Study Guide: Binding the Helical Face of UvsY

An arginine on a long helix, with a lysine from a second helix close by, gives this site on UvsY its most distinctive feature: a patch of positive charge beside greasy side chains. UvsY is the recombination mediator protein of bacteriophage T4. The binder is a 78-residue minibinder.

Target sequence: MNLEDLKEEAKKDLPILNHEHMEQESFKNQIIKPKWLEYKTNFEQLLIMRRSEHQKLYREKWEYYGGKSDAKVYAARPFDIKVLKNDLQMYIQSDDEILELQNKIAYYELIIKYIEGVVKSIDNRGWDIRHAQDWKKFEAGMI
Starting binder sequence: SSFFDGARIDEADIEEAIRLAGLNPDERPLFERLLAAGDRAFERLREMYSSGEIDFDSYIRLYQALDALEIFMRERAR

Folding the sequences together gives this model.
């Protein structure tokens, strides 16, 4: 999933564009906040599933590098180095499949953190709309 | 790379991915087109979004369905 696409969507949602109709801008908050919270939930669910996959893959690699997998596994992907128990974690953590999955997990964490920032900005947007309306009342009251 | 290339996909996994992502009925044919793209499923999904064929909400739902299906297929292969 491209963080760039999320950023482009946020650039559409966050600005206060119609300064003449602040009620419409306030109404937009009620639309966009549930939308971004749903996006957060979607990526949180995928993150939970990928973390579970990582635990299973780690156990599989522990068996593989420790020489404890089925013979069929070694026939398909040979590994004949005798790895000391103290060295197993080094082999597992340098494994390409483990690294790829860890990178995917880290990227989902980054996406979720970004979305949390967008949700906070939506709340601040509501505050900014109120301040802009108060300033308009102040200006009108001085005339 | 996509796990979908050349793989036989269990129909139960497809339905679970659709249910989990909450795909709309009009998104099901799009999901099927993505599965037919094999290794290029995620690339094709982004092309659908960038061309304007789908909106961002559909992009997110279809992404969730594809990624969940990849996870289910990897679990079944074990």
């Amino acid at each position: 999933m491209n963080l760039e696409d999320l950023k482009e969507e946020a650039k559409k949602d966050l600005p206060i564009l119609n300064h003449e109709h602040m009620e419409q801008e306030s109404f937009k908050n009620q639309i966009i906040k549930p939308k971004w919270l749903e996006y957060k939930t979607n990526f949180e669910q995928l993150l939970i599933m990928r973390r579970s996959e990582h635990q299973k893959l780690y156990r599989e690699k522990w068996e593989y590098y420790g020489g404890k997998s089925d013979a069929k596994v070694y026939a398909a992907r040979p590994f004949d180095i005798k790895v000391l128990k103290n060295d197993l974690q080094m082999y597992i953590q340098s494994d390409d499949e483990i690294l790829e999955l860890q990178n995917k997990i880290a990227y989902y964490e980054l996406i979720i953190k970004y979305i949390e920032g967008v949700v906070k900005s939506i709340d601040n947007r509501g505050w900014d709309i109120r301040h802009a309306q108060d300033w308009k009342k102040f200006e009108a009251g001085m005339i | 790379s996509s796990f979908f290339d050349g793989a036989r996909i269990d129909e139960a996994d497809i339905e679970e991915a659709i249910r989990l992502a909450g795909l709309n009925p009009d998104e099901r044919p799009l999901f099927e087109r993505l599965l037919a793209a094999g290794d290029r499923a995620f690339e094709r999904l982004r092309e659908m979004y960038s061309s304007g064929e789908i909106d961002f909400d559909s992009y997110i739902r279809l992404y969730q369905a594809l990624d969940a299906l990849e996870i289910f297929m990897r679990e079944r292969a074990r």

The arginine is the target's R50 and the lysine is K104. Around them lie the target's L46, M49 and Y108, and further along are Y39, F43 and the chain start, with M1 and D5. The starting binder covers this surface mainly with its helix 4, where D67 and E70 face the basic pair and F56, I60 and Y63 supply greasy contact. L20 on helix 1 and R46 and Y49 on helix 3 add to the edges.

Both the structures and the verdicts below are computed, not measured, so whether any of these designs really binds is unknown. Each variant is compared with the parent sequence, meaning the best design so far.

1. Q: How does the variant Y49->K/Y59->F/D67->N, with one replacement on helix 3 and two on helix 4, compare with the parent sequence?
A: It is expected to be a far weaker binder, so the parent stays. In the parent, Y49 packs against the target's D5, Y59 packs on M1 and D5 and hydrogen-bonds to D5, and D67 forms salt bridges with R50 and K104 plus a hydrogen bond to Y108. The variant's placement is too uncertain to read new contacts. One likely factor is that asparagine has no charge to offer the basic pair, but the three replacements cannot be separated.

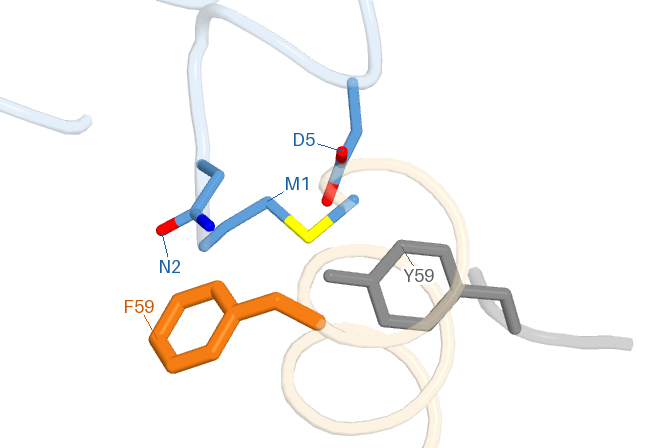
Y59->F near the target's M1, N2 and D5, with the variant laid onto the earlier design's pose; the old side chain is gray, the new one orange and the target's residues blue. Here and below, any dashes link polar atoms that lie close in one sampled model; the text counts only contacts that most of the models share.

2. Q: What does the single replacement Q64->L, in the middle of helix 4, do?
A: It is predicted to be tolerated, with affinity about level, and the parent is kept. Q64 hydrogen-bonds to the target's N42 and packs on N42 and L46. L64 keeps the packing and loses the hydrogen bond. Perhaps leucine's greasy fit beside L46 makes up for the lost polar contact.

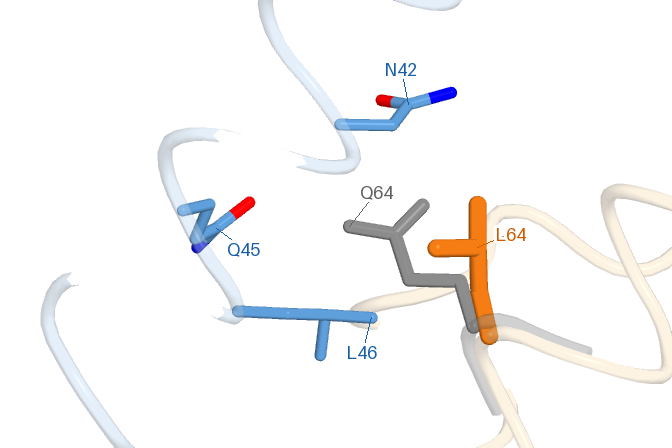
Q64->L beside the target's N42, Q45 and L46.

3. Q: What follows from I71->E, near the end of helix 4?
A: The replacement is predicted to be severely damaging, and the parent is unchanged. I71 packs on the target's M49 and R50. No reliable pose exists for E71, so its contacts are unknown. An acid might have been hoped to pair with R50, but a charged side chain is probably a poor substitute for a greasy one against M49.

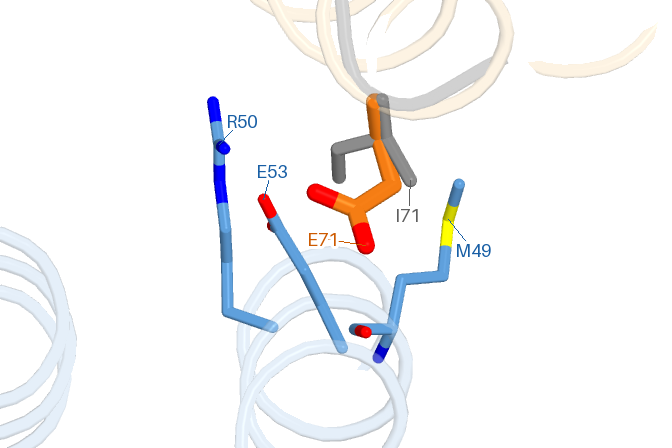
I71->E near the target's M49, R50 and E53, with the variant laid onto the earlier design's pose.

4. Q: How does L20->F/D67->E/R74->W/R78->Q fare, with replacements on helix 1, on helix 4 and in the end loop?
A: It underperforms the parent by a wide margin in silico and is not carried forward. The parent's L20 packs on the target's Q45 and M49, D67 serves R50, K104 and Y108, and R78 pairs with E60, while R74 sits near the like-charged R50. The model does not place the variant dependably. Losing R78's charge could remove the link to E60, yet nothing here shows which replacement matters most.

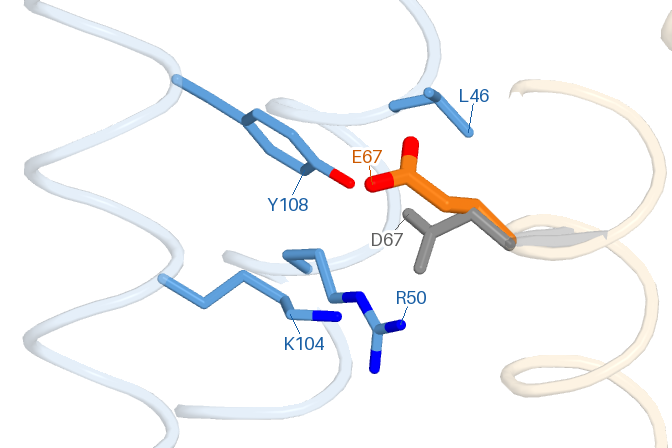
D67->E near the target's L46, R50, K104 and Y108, with the variant laid onto the earlier design's pose.

5. Q: And L20->K/F56->Y/Q64->Y/A68->Y, one replacement on helix 1 and three on helix 4?
A: This variant is expected to reduce affinity greatly, so the parent remains. Y56 keeps all of F56's packing, on the target's D5, L6, E9 and Y39. Y64 still packs on N42 and L46 but swaps its hydrogen bond from N42 to Q45, and Y68 gains packing on M49. Against that, K20 holds no lasting contact where L20 packed on Q45 and M49, and F72 lets go of M49, although R78 now packs on L57. A charged lysine probably suits the greasy M49 poorly, but the blame cannot be assigned to it alone.

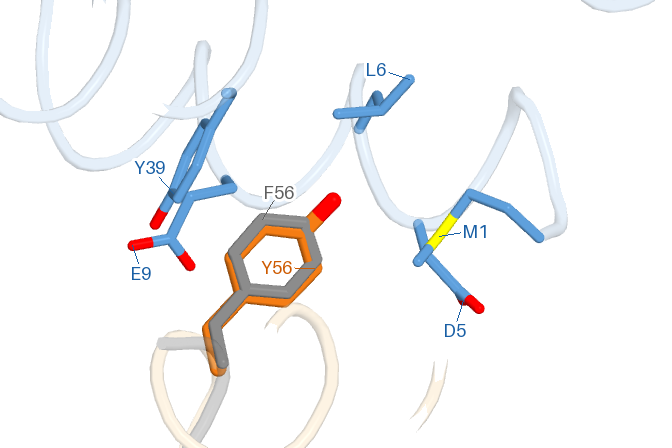
F56->Y among the target's M1, D5, L6, E9 and Y39.

6. Q: What happens when D67->Y is made alone, at the helix 4 position facing the basic pair?
A: It is predicted to be highly damaging, and the parent holds its place. D67 forms salt bridges with the target's R50 and K104, hydrogen-bonds to Y108 and packs on L46. The new pose is not trustworthy enough to describe. As the only change, it ties the loss to this position: a bulky, neutral tyrosine cannot replace the acid's negative charge.

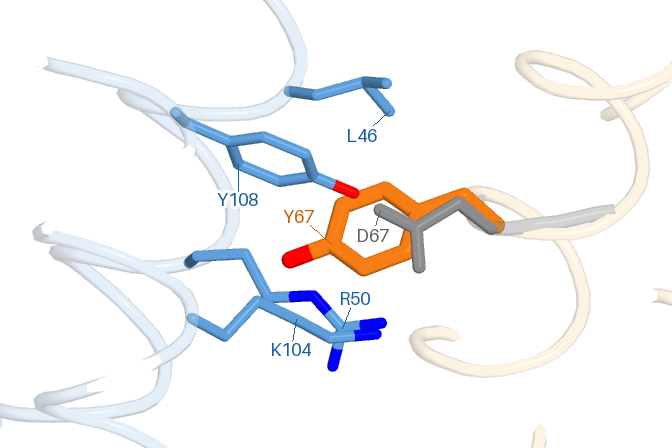
D67->Y near the target's L46, R50, K104 and Y108, with the variant laid onto the earlier design's pose.

7. Q: How does F72->P, towards the end of helix 4, compare?
A: It is expected to be a much weaker binder, leaving the parent as it was. F72 packs on the target's M49, and what P72 touches cannot be said with confidence. Proline tends to disrupt helices, so the harm may reach beyond this one contact.

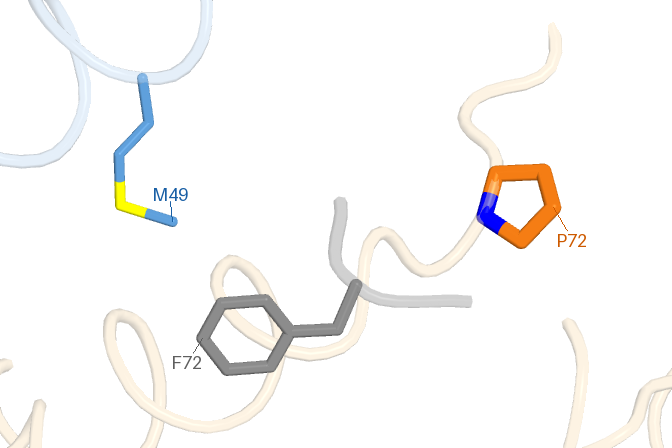
F72->P beside the target's M49.

8. Q: Position 64 comes up again with Q64->T; what is the result?
A: The variant outperforms the parent in silico and becomes the new parent sequence. T64 packs on the target's L46 but gives up Q64's hydrogen bond to N42 and its packing there, while I60 starts to pack on N42. The contact list alone does not explain the gain; threonine's smaller size may let its neighbor settle closer.

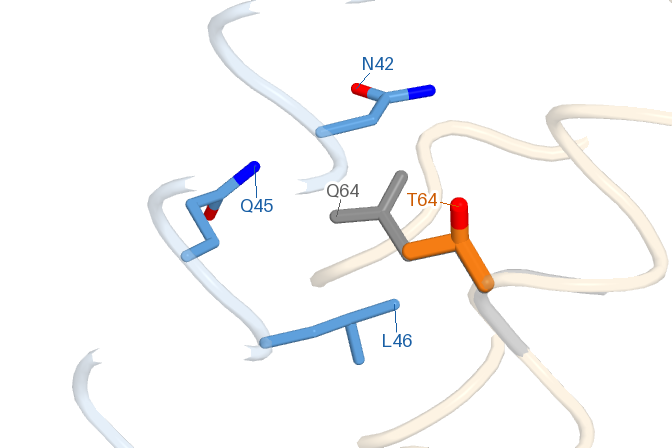
Q64->T beside the target's N42, Q45 and L46.

9. Q: What does L20->I/Y63->F/F72->L/R74->K do, with one replacement on helix 1 and three on helix 4?
A: It is expected to enhance affinity, and all four replacements are carried forward. I20 and L72 keep their packing on the target's M49, and A68 joins them there. F63 keeps Y63's packing on M1, F43, L46 and Y108 while losing the hydrogen bond to Y108. K74 still sits near the like-charged R50 but gains a salt bridge with E53. That new charge pair may help, though the gain belongs to the set.

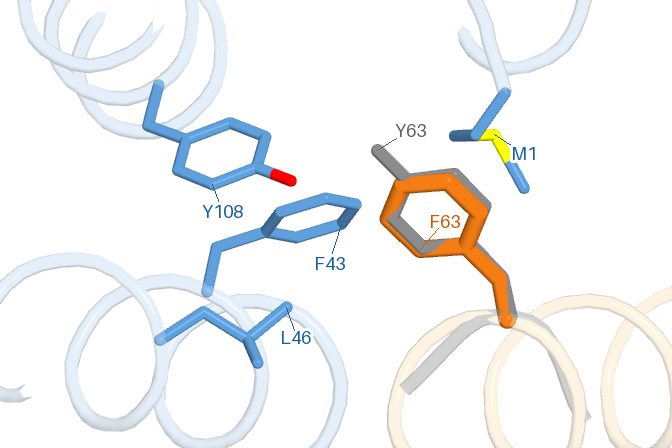
Y63->F among the target's M1, F43, L46 and Y108.

10. Q: How does F56->W/Y59->F/F63->N/R78->E, three replacements on helix 4 and one in the end loop, compare?
A: It is predicted to be heavily damaging, so the parent stands. There, F56 packs on the target's D5, L6, E9 and Y39, Y59 packs on M1 and D5 and hydrogen-bonds to D5, F63 packs on M1, F43, L46 and Y108, and R78 pairs with E60. The variant's own contacts remain unclear. Polar N63 is a doubtful match for a greasy pocket, and E78 would set an acid near an acid, but either could be the lesser problem.

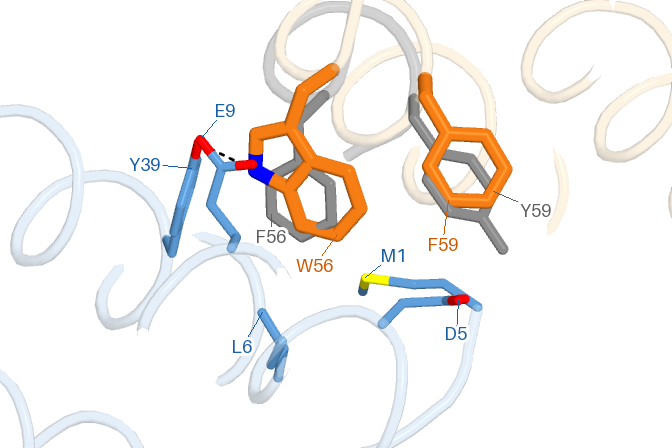
F56->W and Y59->F among the target's M1, D5, L6, E9 and Y39.

11. Q: What comes of F63->V/E70->D/L72->A, three replacements that each shorten or shrink a helix 4 side chain?
A: The variant underperforms the parent in silico, and the parent is retained. V63 packs only on the target's M1, losing F43, L46 and Y108. D70 keeps its salt bridge with R50 but not the one with K104, and A72 no longer holds M49. D57, I60 and A68 also lose packing, and R78's new contact with L57 is the sole gain. The smaller side chains probably leave space unfilled, with the shares of the loss unknown.

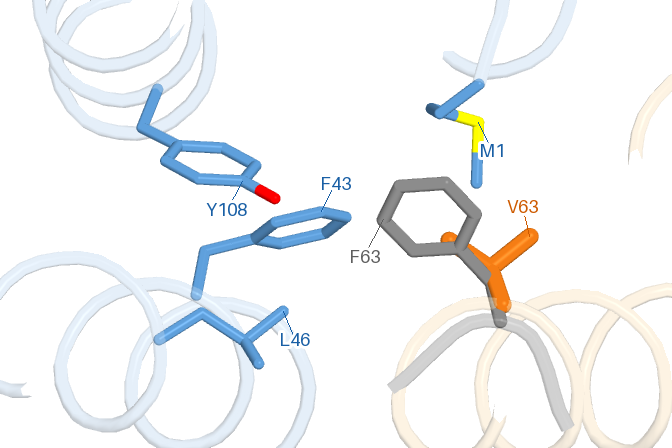
F63->V among the target's M1, F43, L46 and Y108.

12. Q: How does F56->R/D67->N/A68->M/L72->M, all on helix 4, fare?
A: It is expected to bind far more weakly, and the parent is kept. F56 packs on the target's D5, L6, E9 and Y39, D67 has its salt bridge with R50 and hydrogen bond to Y108, and A68 and L72 pack on M49. No dependable new pose is available. Removing the acid's charge at 67 is a plausible contributor, but the other three replacements may weigh as much.

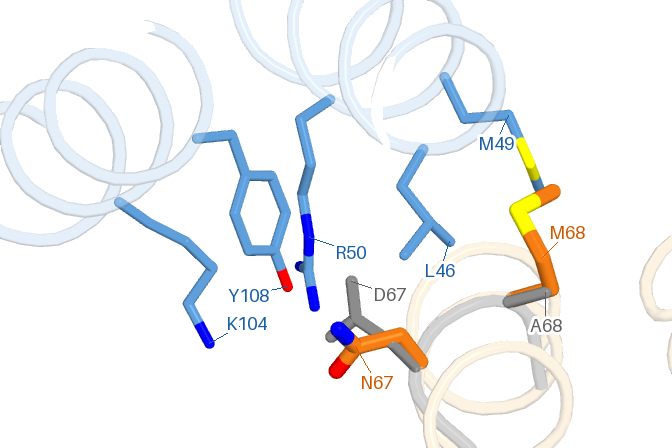
D67->N and A68->M near the target's L46, M49, R50, K104 and Y108, with the variant laid onto the earlier design's pose.

13. Q: What about I60->Y/D67->Y/I71->D, again all on helix 4?
A: A large drop in affinity is predicted, so nothing is carried forward. I60 packs on the target's M1, Y39, N42 and F43, D67 serves R50 and Y108, and I71 packs on M49 and R50. The model leaves the variant's contacts unsettled. The set removes an acid facing R50 and puts another where a greasy side chain sat; D67->Y was already harmful alone in an earlier parent, so it may matter here too.

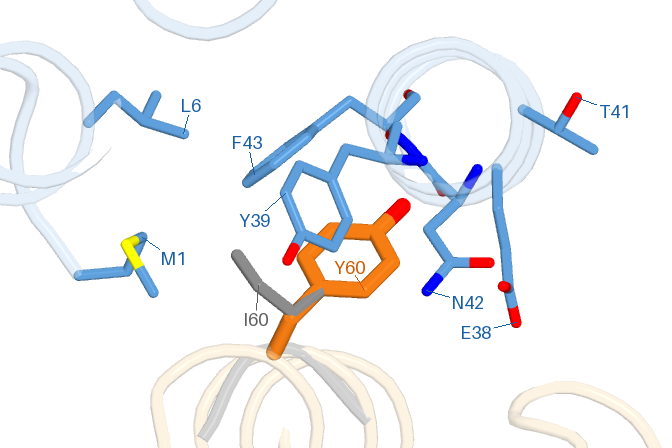
I60->Y near the target's M1, L6, E38, Y39, T41, N42 and F43, with the variant laid onto the earlier design's pose.

14. Q: Does G6->S, in the loop near the binder's start, change anything?
A: It is predicted to be tolerated, with no real difference, and the parent stays. Neither G6 nor S6 makes a lasting contact with the target. A small replacement away from the interface would be expected to matter little.

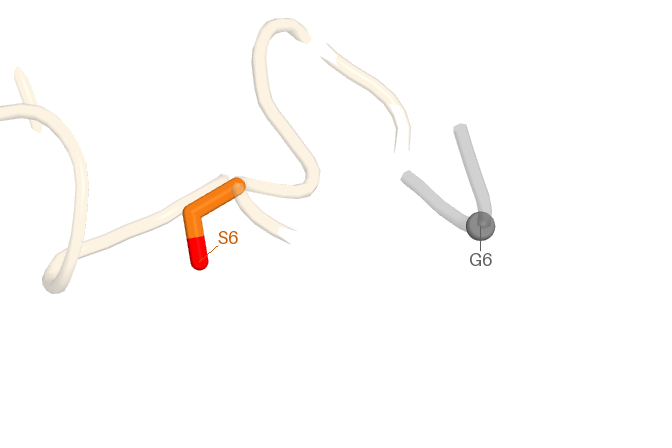
G6->S, with the old binder laid onto the new pose and no target residue close enough to be drawn.

15. Q: How does D10->N/F56->L/D57->S compare, with one loop replacement and two at the start of helix 4?
A: It is expected to be a stronger binder and becomes the parent sequence. L56 packs on the same target residues as F56: D5, L6, E9 and Y39. S57 keeps the hydrogen bond to Y39 but not the packing, and residue 10 touches nothing steadily before or after. Y59 trades its D5 contacts for a hydrogen bond to the backbone of M1, while Y49 now packs on D5. These shifts do not clearly explain the gain, and no single replacement can claim it.

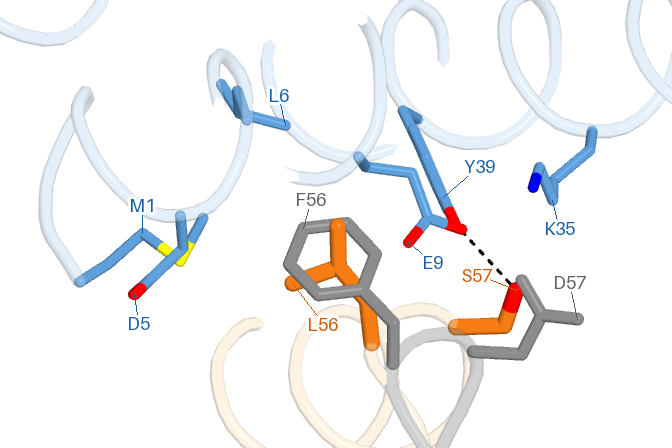
F56->L and D57->S among the target's M1, D5, L6, E9, K35 and Y39.

16. Q: What does T64->Q/D67->E/L72->F do, all on helix 4?
A: The variant is predicted to be damaging, and the parent remains. Q64 still reaches N42, now at its backbone, and adds a hydrogen bond to the target's Q45. E67 keeps the contacts of D67 and gains a salt bridge with K104. F72 packs on M49 as L72 did. On contacts alone this looks richer, so they do not explain the loss; the longer side chains may simply fit less well.

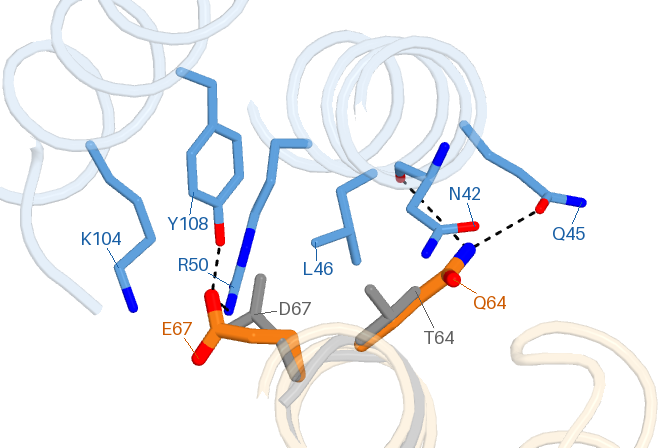
D67->E and T64->Q among the target's N42, Q45, L46, R50, K104 and Y108.

17. Q: How does A21->E/L56->N/I71->M/L72->V fare, one replacement on helix 1 and three on helix 4?
A: It falls far behind the parent in predicted affinity and is dropped. N56 hydrogen-bonds to the target's E9 but loses the packing on D5, L6 and Y39. M71 keeps M49 and R50 and adds E53, whereas V72 no longer holds M49. E21 makes only glancing contact. Elsewhere I20 loses Q45, Y59 loses the M1 backbone and F63 loses L46, while D67 gains K104. Polar asparagine probably cannot match leucine's greasy packing, though it is one suspect among several.

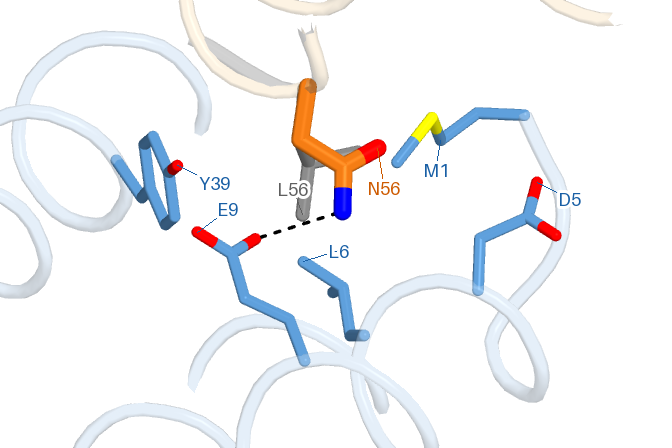
L56->N among the target's M1, D5, L6, E9 and Y39.

18. Q: What follows from L56->P/E75->Q/R78->Q, two replacements on helix 4 and one in the end loop?
A: It is expected to be a weaker binder, and the parent is unchanged. P56 packs only on the target's E9, I60 loses F43, and Q75 gives up the salt bridge and packing that E75 had with K56. R78 had only slight contact to begin with, as does Q78. Neutral glutamine cannot form E75's charge pair, which may account for part of the loss.

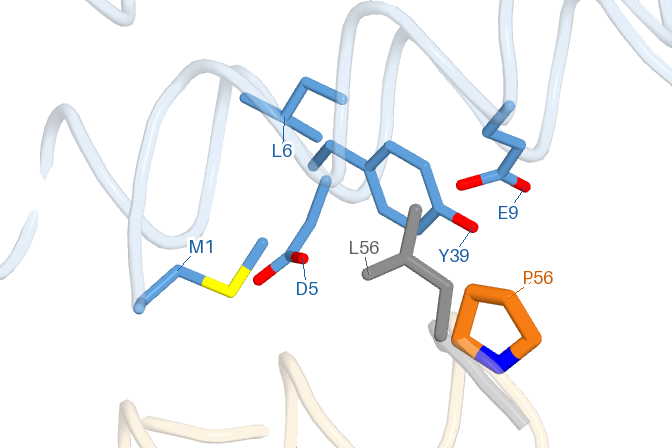
L56->P among the target's M1, D5, L6, E9 and Y39.

19. Q: How does R46->Y/Y59->F/F63->S, one replacement on helix 3 and two on helix 4, compare?
A: It is predicted to be deeply damaging, so the parent stays in place. Y46 loses the salt bridge with the target's D5, F59 keeps packing on M1 but loses the hydrogen bond to its backbone, and S63 scarcely meets M1 where F63 packed on M1, F43, L46 and Y108. D67's bond to Y108 and E70's salt bridge with K104 go too. Small, polar serine likely leaves the greasy pocket poorly filled, but the other losses may count as well.

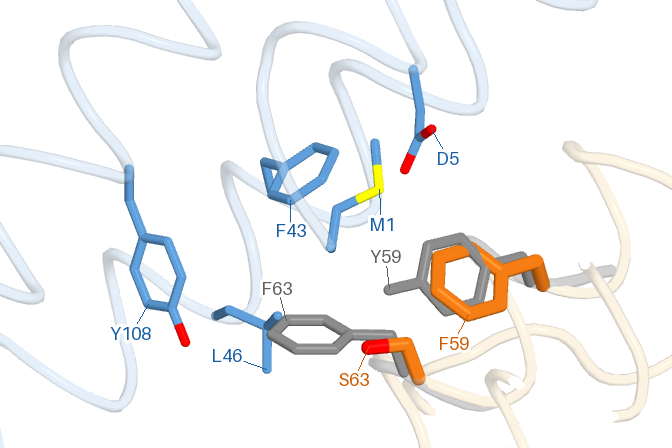
F63->S and Y59->F among the target's M1, D5, F43, L46 and Y108.

The overall best is the variant from question 15, which also carries the replacements accepted in questions 8 and 9. It is predicted to be a far stronger binder than the starting design.

Final binder sequence: SSFFDGARINEADIEEAIRIAGLNPDERPLFERLLAAGDRAFERLREMYSSGEIDLSSYIRLFTALDALEILMKERAR

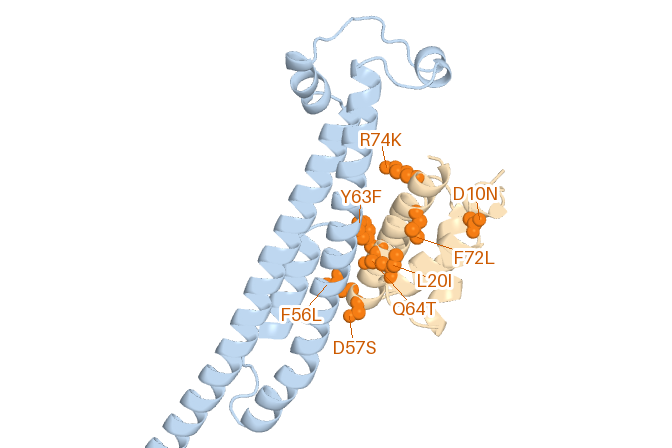
The whole final complex, with the target pale blue, the binder pale orange and the side chains that differ from the start shown as orange spheres.

What does this target want from a binder? The predictions favor an acid facing the basic pair. D67 is the clearest case: tyrosine alone is heavily penalized there, and the sets carrying asparagine or glutamate also lose. E70 supports it with salt bridges to R50 and K104, though its shortening to aspartate was tested only in company.

Beside that charge, the predictions favor greasy side chains. Position 71 wants isoleucine rather than an acid, as the single glutamate replacement shows. Position 72 accepts phenylalanine or leucine against M49, while proline alone is harmful. Position 63 suits a large aromatic, tyrosine or phenylalanine; valine, asparagine and serine appear only in losing sets. Position 56 works with phenylalanine or leucine, and position 20 with leucine or isoleucine. I60 also belongs to this greasy strip, although its one replacement was not isolated.

At position 64, small threonine is favored over glutamine, with leucine about equal to glutamine. At the edges, R46 pairs with D5, K74 with E53 and E75 with K56, so charges opposite to the target's are sensible there. Y59 is worth keeping with some caution: every set that turns it into phenylalanine loses badly, but always alongside other replacements.

What to avoid, then, is removing the acid at 67, placing charge in the greasy strip, or putting proline in helix 4. A longer contact list is no guarantee either, since a variant can gain contacts and still be predicted to bind less well.